Reading the interface of a minibinder for a ricin B lectin domain protein

The target is a ricin B lectin domain-containing protein from Rhodocollybia butyracea, and the starting design is a helical minibinder of 83 residues.

Target sequence: MPGPESGVYIITSLCGQGGTVGVPNPTNPSRPPQSEPLVTVPHDFLQNKWHIFRSLQDGPYMITSVSSFYMLTGVQDDNSVIATNDRTESAEWEITGFDNQAPDLYVIHRSRGSQAWTVEAEQTPETQSPITVSTLQLDENLPPKPTQLFKFSRLD

Starting design: MRKEEILEYLEEFQEENPEEFEENNVSEEDFLEFMLEEFEDFEFEDLIKYVDGDMTDEDLRDYAMSIFDVYLMLFIRILKRRR

Modelled complex:
């Protein structure tokens, strides 16, 4: 299935409480942090807007945090998904549509790989859940699990 | 933000980061053309309206520099793939 059009989005996890993907700490415009974890946050959280874009027609996507000083997304050694100003930690993504009848639902995985954005099912409403990467389920006869499925809501 | 203001920030970015262009054998003129193409359909204002609070001129400059840094990295990767 085709990926999303380039644009600015809120990304909602379908796992558990259905939070949005965000950056938990405030960004200092003059001194942005080196690295911040991606976590689930409430829908009205300020730092949950993402610029999703690609320059090449069939190339990989970049995902940057609009609200957190345009930091790149990437993966740390412990499989945590992060927002970072360190290019060496940044990743290129594939964003794949799931179902023609649900055109705003996607999986996000590493370009040329199967490690996909994942939200663990165990959490409470009061806790932010980390976004990690884990192996994408590739069974074409089963839908992706809610732990790896995201709704993209375009803002622009 | 007017196109002229964006071009002023881009010129400043190139002046402040000469090593990035030299080390990667990237022409500043080619990067300018790349940025003009990338921003033709997507205005800088479409990003900053989702940043909370009023941005000072310094904040806008710093935000623009962050965008240019990301796009330079992207441009370098594109060039390496075409070699």
């Amino acid at each position: 299935m085709p990926g999303p059009e380039s644009g600015v989005y809120i990304i909602t996890s379908l796992c558990g409480q259905g939070g949005t993907v965000g950056v938990p700490n405030p960004t200092n415009p003059s001194r942005p942090p080196q690295s911040e974890p991606l976590v689930t946050v409430p829908h009205d959280f300020l730092q949950n807007k993402w610029h999703i874009f690609r320059s090449l027609q069939d190339g990989p996507y970049m995902i940057t945090s609009v609200s957190s000083f345009y930091m790149l997304t990437g993966v740390q050694d412990d499989n945590s998904v992060i927002a970072t100003n360190d290019r060496t930690e940044s990743a290129e993504w594939e964003i794949t549509g799931f179902d023609n009848q649900a055109p705003d639902l996607y999986v996000i995985h590493r370009s040329r790989g199967s490690q996909a954005w994942t939200v663990e099912a165990e959490q409470t409403p009061e806790t932010q859940s980390p976004i990690t990467v884990s192996t994408l389920q590739l069974d074409e006869n089963l839908p992706p699990k809610p732990t790896q499925l995201f709704k993209f809501s375009r803002l622009d | 933000m007017r196109k002229e203001e964006i071009l002023e920030y881009l010129e400043e970015f190139q002046e402040e980061n000469p090593e990035e262009f030299e080390e990667n054998n990237v022409s500043e003129e080619d990067f300018l053309e790349f940025m003009l193409e990338e921003f033709e359909d997507f205005e800088f204002e479409d990003l900053i309206k989702y940043v909370d609070g009023d941005m000072t001129d310094e904040d806008l400059r710093d935000y623009a520099m962050s965008i240019f840094d990301v796009y330079l990295m992207l441009f370098i990767r594109i060039l390496k793939r075409r070699r």

All structures here, and all judgments of whether an edit helps or harms binding, are computed rather than measured.

The binder's fifth helix lies across a hydrophobic patch of the target, made of strand residues F53, Y70 and L72 and loop residue F69. It covers the patch with Y63, I67, V70, Y71 and M73. Nearby, binder E20 and D69 form salt bridges with target R87, while binder R77 and R81 pair with target E92. The third and fourth helices and the loop between them reach target V8, H51 and S55. Each round edits the running best, initially this design.

Round 1. After L47->Q, the binder is predicted to bind far more loosely. In the fourth helix, the leucine rests against target H51 and Y70, whereas the glutamine meets target V66 instead. Binder E38 and Y50 also lose hydrogen bonds to the target. A polar amide is probably a poor substitute for a hydrocarbon beside these rings.

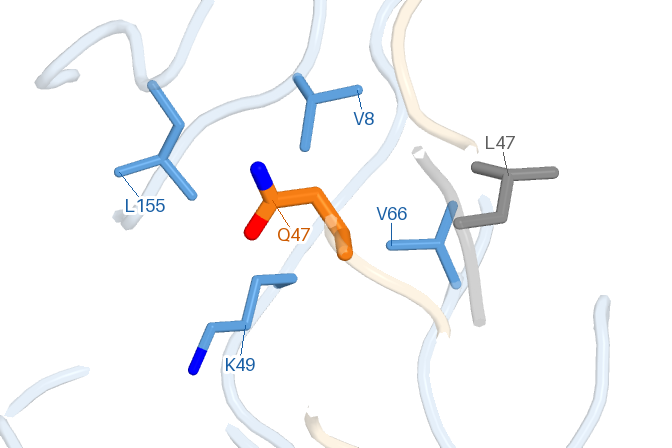
L47->Q near target V8, K49, V66 and L155, with the old binder laid onto the new pose; in close-ups the old side chain is gray, the new one orange and target residues blue. Dashes in these pictures mark polar contacts in a single prediction; some don't hold up in repeat predictions, and the text doesn't count them.

Round 2. Once Y71->M is in the sequence, predicted affinity is much lower. The tyrosine, on the fifth helix, touches both F53 and Y70 of the target, but methionine retains only F53. Binder D62 also leaves target F69. In this background, the flexible chain seems not to make up for the ring's broad surface.

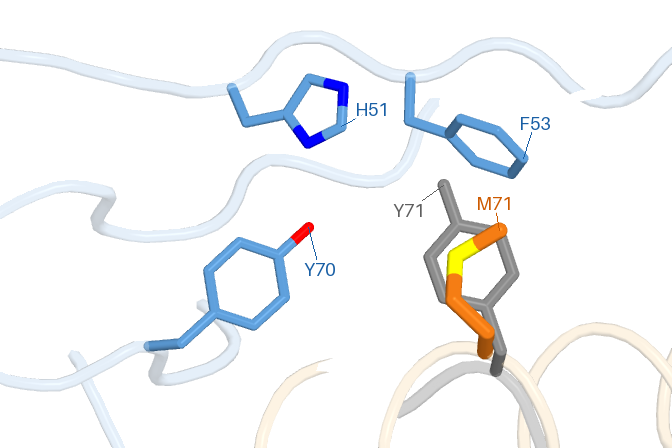
Y71->M with target H51, F53 and Y70.

Round 3. The computed binding call for E38->R is a loss. The glutamate, on the third helix, hydrogen-bonds to target S55, while arginine finds no lasting partner. Binder L47 and L74 gain contacts with target V66 and M62, but these apparently do not offset exchanging an acceptor for a long, positive donor.

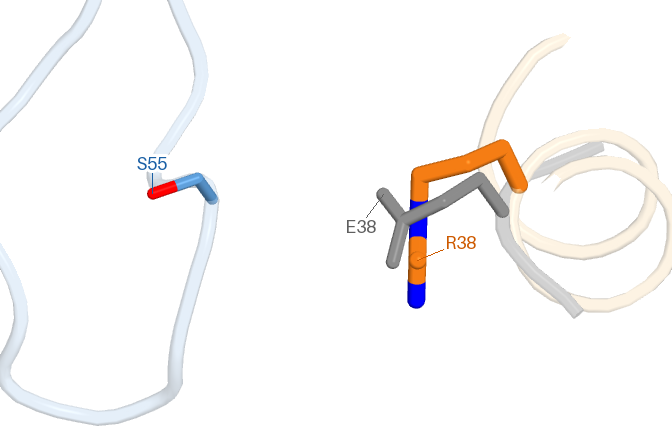
E38->R beside target S55.

Round 4. For E38->H + D46->Y + Y71->L, the predicted result is a large loss relative to the running best. No reliable pose emerges, so the new contacts are unknown. The edits remove the carboxylate bonded to target S55, add bulk where the fourth helix grazes target V8, and take a ring away from target F53 and Y70. Their effects cannot be separated.

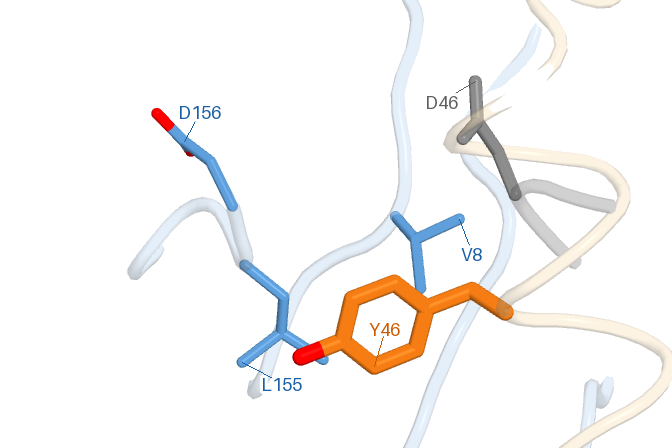
D46->Y with target V8, L155 and D156.

Round 5. After L47->I + D62->M + L72->D, the binder is expected to bind much more weakly, and its placement is uncertain. Isoleucine changes the branching next to target H51 and Y70, and methionine replaces an acid next to target F69. Binder L72 has no regular target contact, so a charge there might disturb the binder's own fold. Any of these could be responsible.

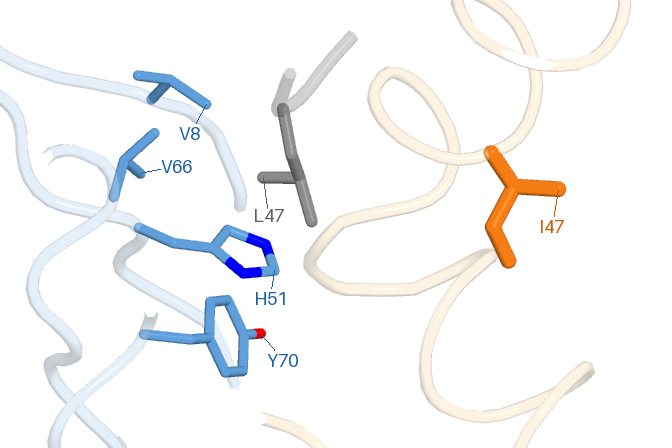
L47->I laid onto the earlier design's pose, with target V8, H51, V66 and Y70.

Round 6. With Y71->K in place, affinity is expected to fall sharply. The variant has no dependable pose to inspect. Lysine would bring a charge between target F53 and Y70, and shedding water to enter such an aromatic site is plausibly costly.

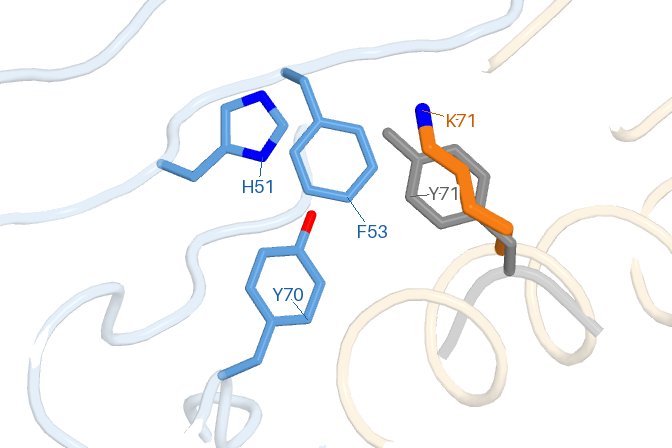
Y71->K laid onto the earlier design's pose, with target H51, F53 and Y70.

Round 7. The modelled call for E38->D is a large loss, with no clear binding position. Aspartate keeps the negative charge but is a methylene shorter. Charge alone therefore seems not to be enough, and the carboxylate may need glutamate's reach to meet target S55.

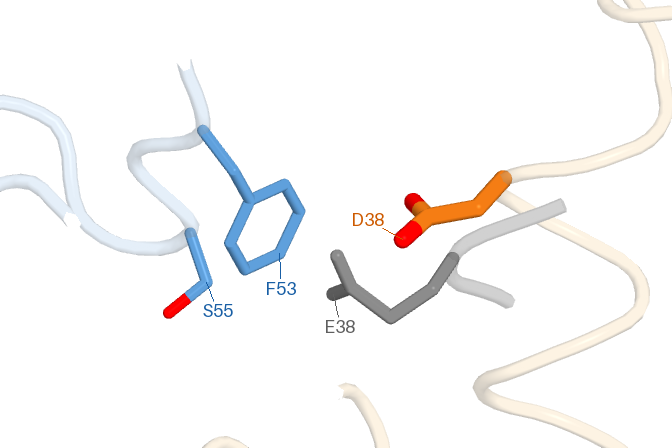
E38->D with target F53 and S55.

Round 8. Predicted binding of the Y63->F variant falls far below that of the running best. This fifth-helix tyrosine hydrogen-bonds to the backbone of target V66 and lies against target F69 and Y70. Phenylalanine keeps Y70 and touches target S68, but loses the bond and F69, while binder Y71 parts from target Y70. The hydroxyl probably helps hold the ring in register.

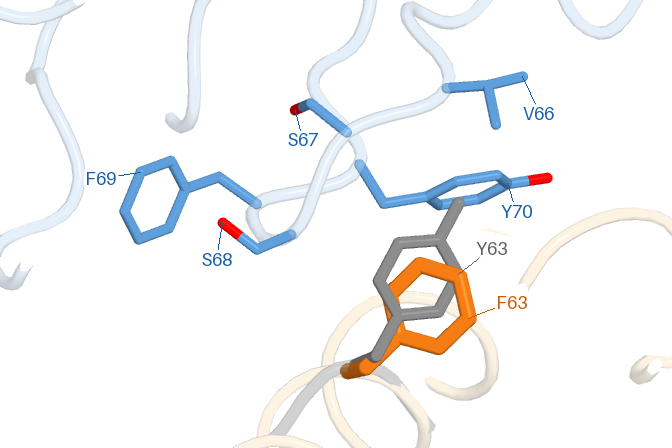
Y63->F with target V66, S67, S68, F69 and Y70.

Round 9. After R77->L, the binder is predicted to hold the target far more loosely. Late in the fifth helix, the arginine forms a hydrogen bond with target S90 and a salt bridge with target E92. Leucine can make neither and only brushes target M62 and E92. This polar edge appears to favor a long, positive side chain.

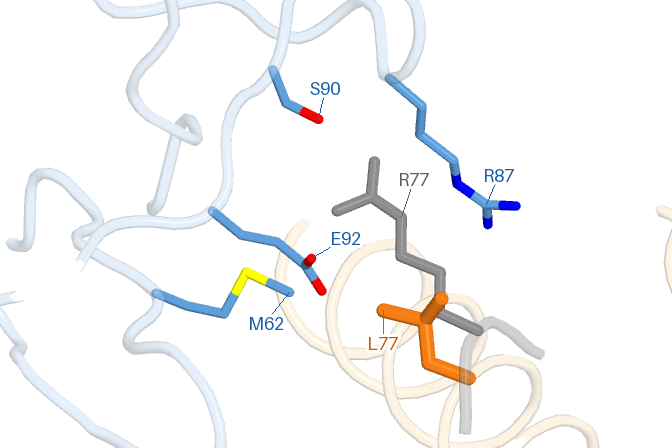
R77->L with target M62, R87, S90 and E92.

Round 10. Once F34->N is introduced, computed affinity is much lower and the pose is unresolved. The phenylalanine, on the third helix, leans on target S55. A small polar residue gives up that surface and may also loosen the packing among the binder's helices.

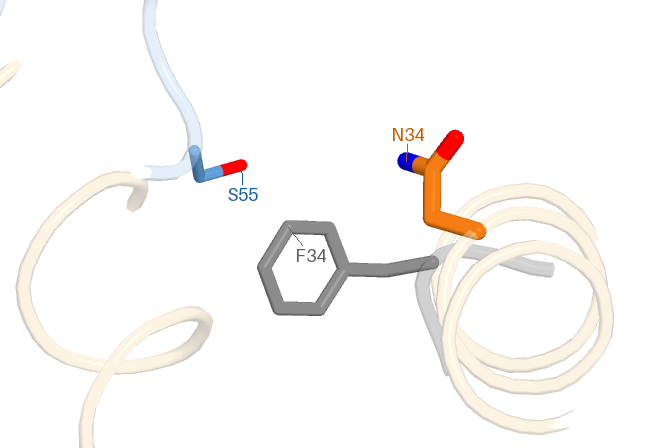
F34->N laid onto the earlier design's pose, beside target S55.

Round 11. The predicted call for E38->Q is a large loss, without a trustworthy pose. Glutamine has glutamate's length and could still hydrogen-bond to target S55, but it is neutral. Taken with the arginine and aspartate variants, this suggests that both length and negative charge matter.

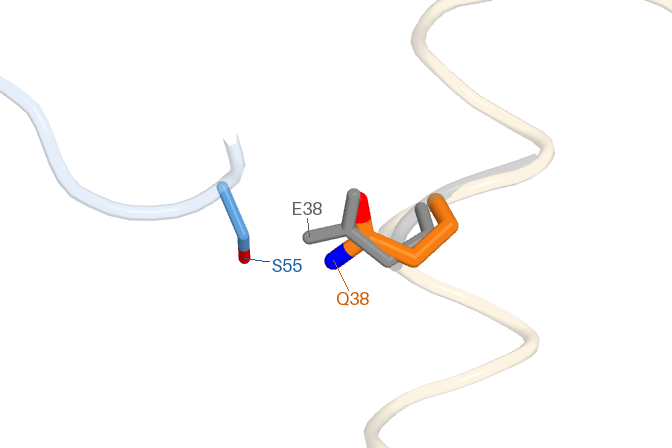
E38->Q laid onto the earlier design's pose, beside target S55.

Round 12. For F42->L, modelled binding is far weaker than in the running best. The phenylalanine sits in the loop after the third helix and contacts target V8 and H51. Leucine is hydrophobic too, but smaller and not flat, and the variant cannot be placed with confidence. The ring may help support this particular pose.

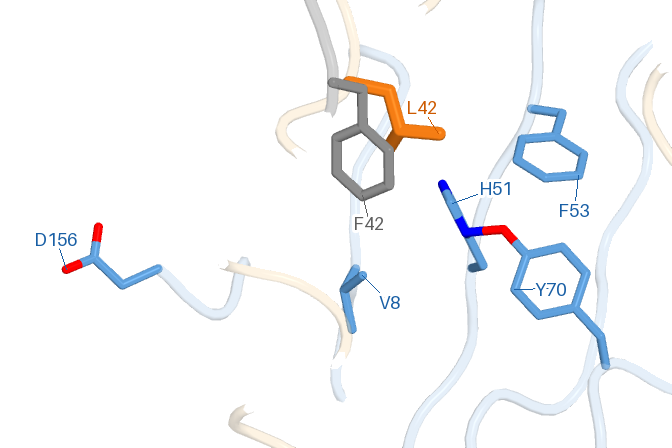
F42->L with target V8, H51, F53, Y70 and D156.

Round 13. After F42->V + Y50->S + M73->E, the binder is expected to bind far less well, and no pose is convincing. Valine shrinks the side chain facing target V8 and H51. Serine removes a fourth-helix ring that touches target V8, K49 and L155, and glutamate puts a charge beside target L72 and R87. The loss cannot be assigned to any one edit.

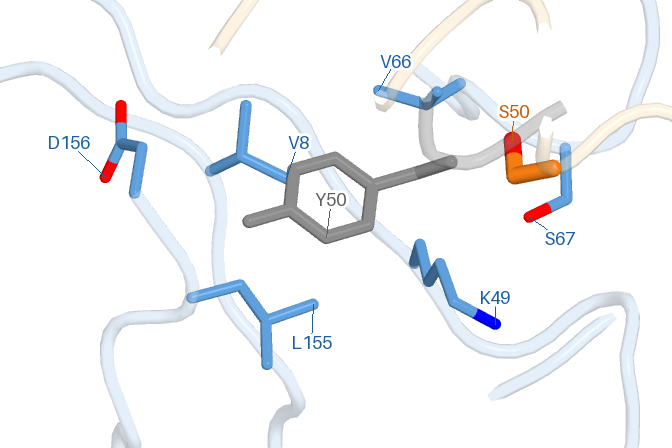
Y50->S with target V8, K49, V66, S67, L155 and D156.

Round 14. With D52->I in the sequence, predicted affinity drops steeply and the docking is uncertain. The aspartate lies in the loop after the fourth helix, against target L46. Isoleucine might seem a natural partner for leucine, so this contact does not explain the result. Its branched shape may disfavor the loop's conformation.

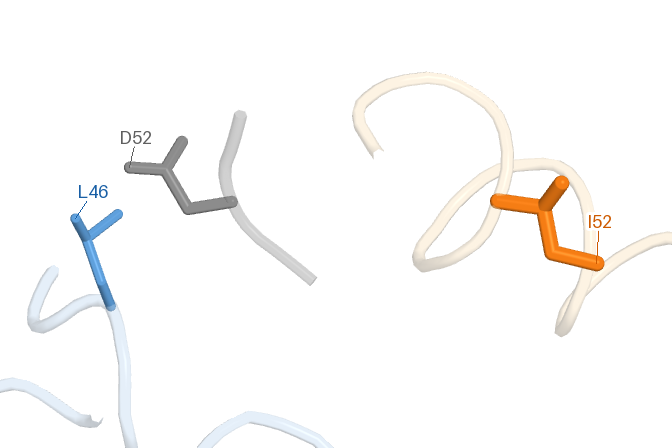
D52->I laid onto the earlier design's pose, beside target L46.

Round 15. The computed call for D52->P + D69->S + Y71->M is a gain, and this variant becomes the running best. Proline keeps target L46, adds target S67 and may stiffen the loop. Serine trades the salt bridge to target R87 for a side-chain hydrogen bond. Methionine again touches only target F53, while binder E38 and L74 gain target F53 and M62, respectively. Since Y71->M alone is unfavorable, its companions presumably compensate or change its setting, though neither is tested alone.

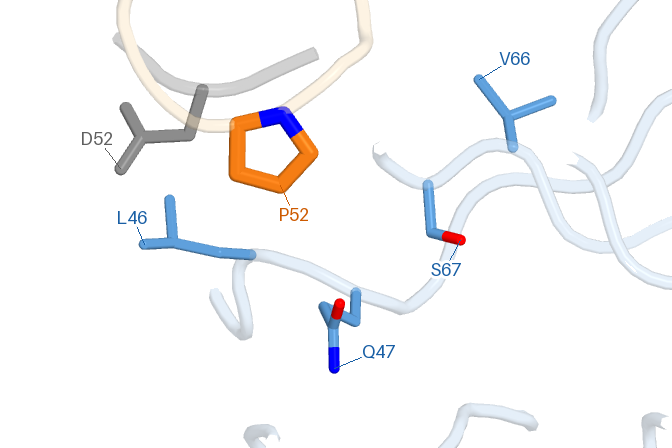
D52->P with target L46, Q47, V66 and S67.

Round 16. For Y63->T, the prediction is a large loss relative to the new running best, with no well-defined pose. Here the tyrosine lies against target F69 and Y70. Threonine retains a hydroxyl but is probably too short to cover those rings.

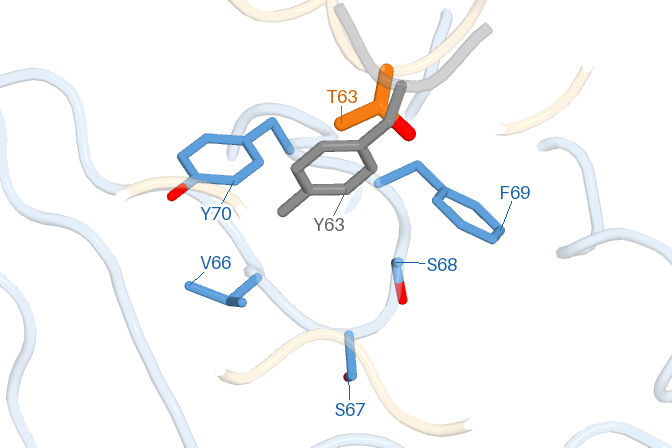
Y63->T with target V66, S67, S68, F69 and Y70.

Round 17. After M55->Y, the binder is predicted to bind more tightly, and the edit is carried forward. Neither side chain at this loop position keeps a contact with the target, but the pose shifts. Binder E38 moves its hydrogen bond from target S55 to H51, binder F39 meets target Y70, and binder L47 meets target V66. Binder D46 also escapes the like charge of target D156. The benefit seems indirect, arising from how the binder sits.

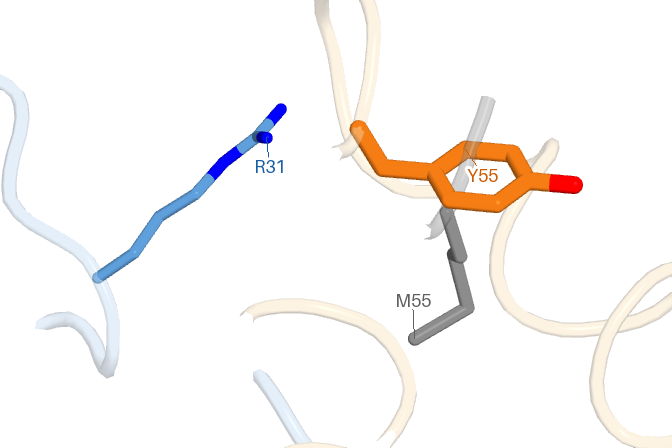
M55->Y with target R31.

Round 18. Once Y63->T is made in the shifted design, expected affinity is again much lower, and the pose is in doubt. The tyrosine being replaced bonds to the backbone of target V66 and touches target F69 and Y70. Together with the phenylalanine variant, this suggests that the site favors a ring and hydroxyl combined.

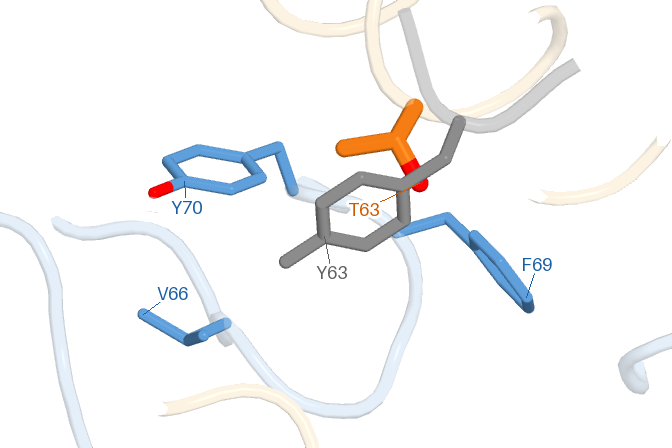
Y63->T with target V66, F69 and Y70.

Round 19. The predicted call for F42->T is a gain, and the edit is kept. By now the phenylalanine touches target D156 instead of V8 and H51. Threonine makes no persistent target contact, and binder F39 leaves target Y70, so no new interaction explains the gain. A small polar residue may suit a loop near an acid better than a ring does. The contrast with round 12 could reflect the changed pose or the different substitute.

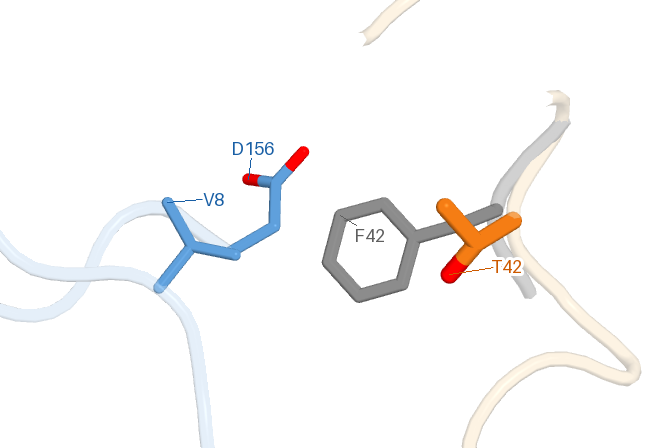
F42->T with target V8 and D156.

The best design overall carries F42->T + D52->P + M55->Y + D69->S + Y71->M. It is predicted to bind far better than the start, with a confidently modelled interface.

Final design: MRKEEILEYLEEFQEENPEEFEENNVSEEDFLEFMLEEFEDTEFEDLIKYVPGDYTDEDLRDYAMSIFSVMLMLFIRILKRRR

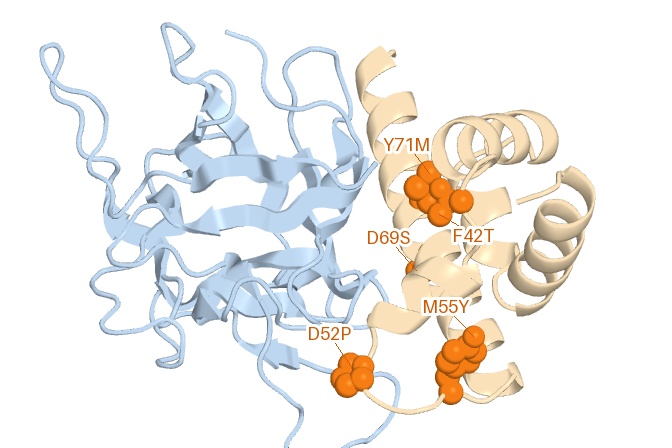
The whole final complex, with the target pale blue, the binder pale orange and side chains that differ from the start as orange spheres.

What does this target want? The predictions favor hydrophobic cover over target F53, F69, Y70 and L72, supplied by binder F39, L47, V51, Y63, I67, V70, M71, M73 and L74. Position 63 does best as tyrosine, whose ring and hydroxyl can serve the patch and the backbone of target V66 together. Position 38 does best as glutamate, which ends up bonded to target H51.

Around this center, the predictions favor complementary polar groups. Binder R77 and R81 pair with target E92, binder E20 and S69 engage target R87, and binder D59 pairs with target R31. Binder Y50 and P52 fit against the target's loops and hydrogen-bond through their backbones to target S67 and R31, respectively. Tyrosine at binder position 55 and, in the shifted pose, threonine at 42 are favored without steady contacts of their own.

The predictions argue against small or charged polar replacements at the aromatic patch, as with Y63->T and Y71->K, and against L47->Q, F34->N, D52->I and R77->L. They also discourage shortening, neutralizing or reversing the charge of binder E38. At binder positions 42 and 71, they favor judging each edit in its current pose and alongside its companions.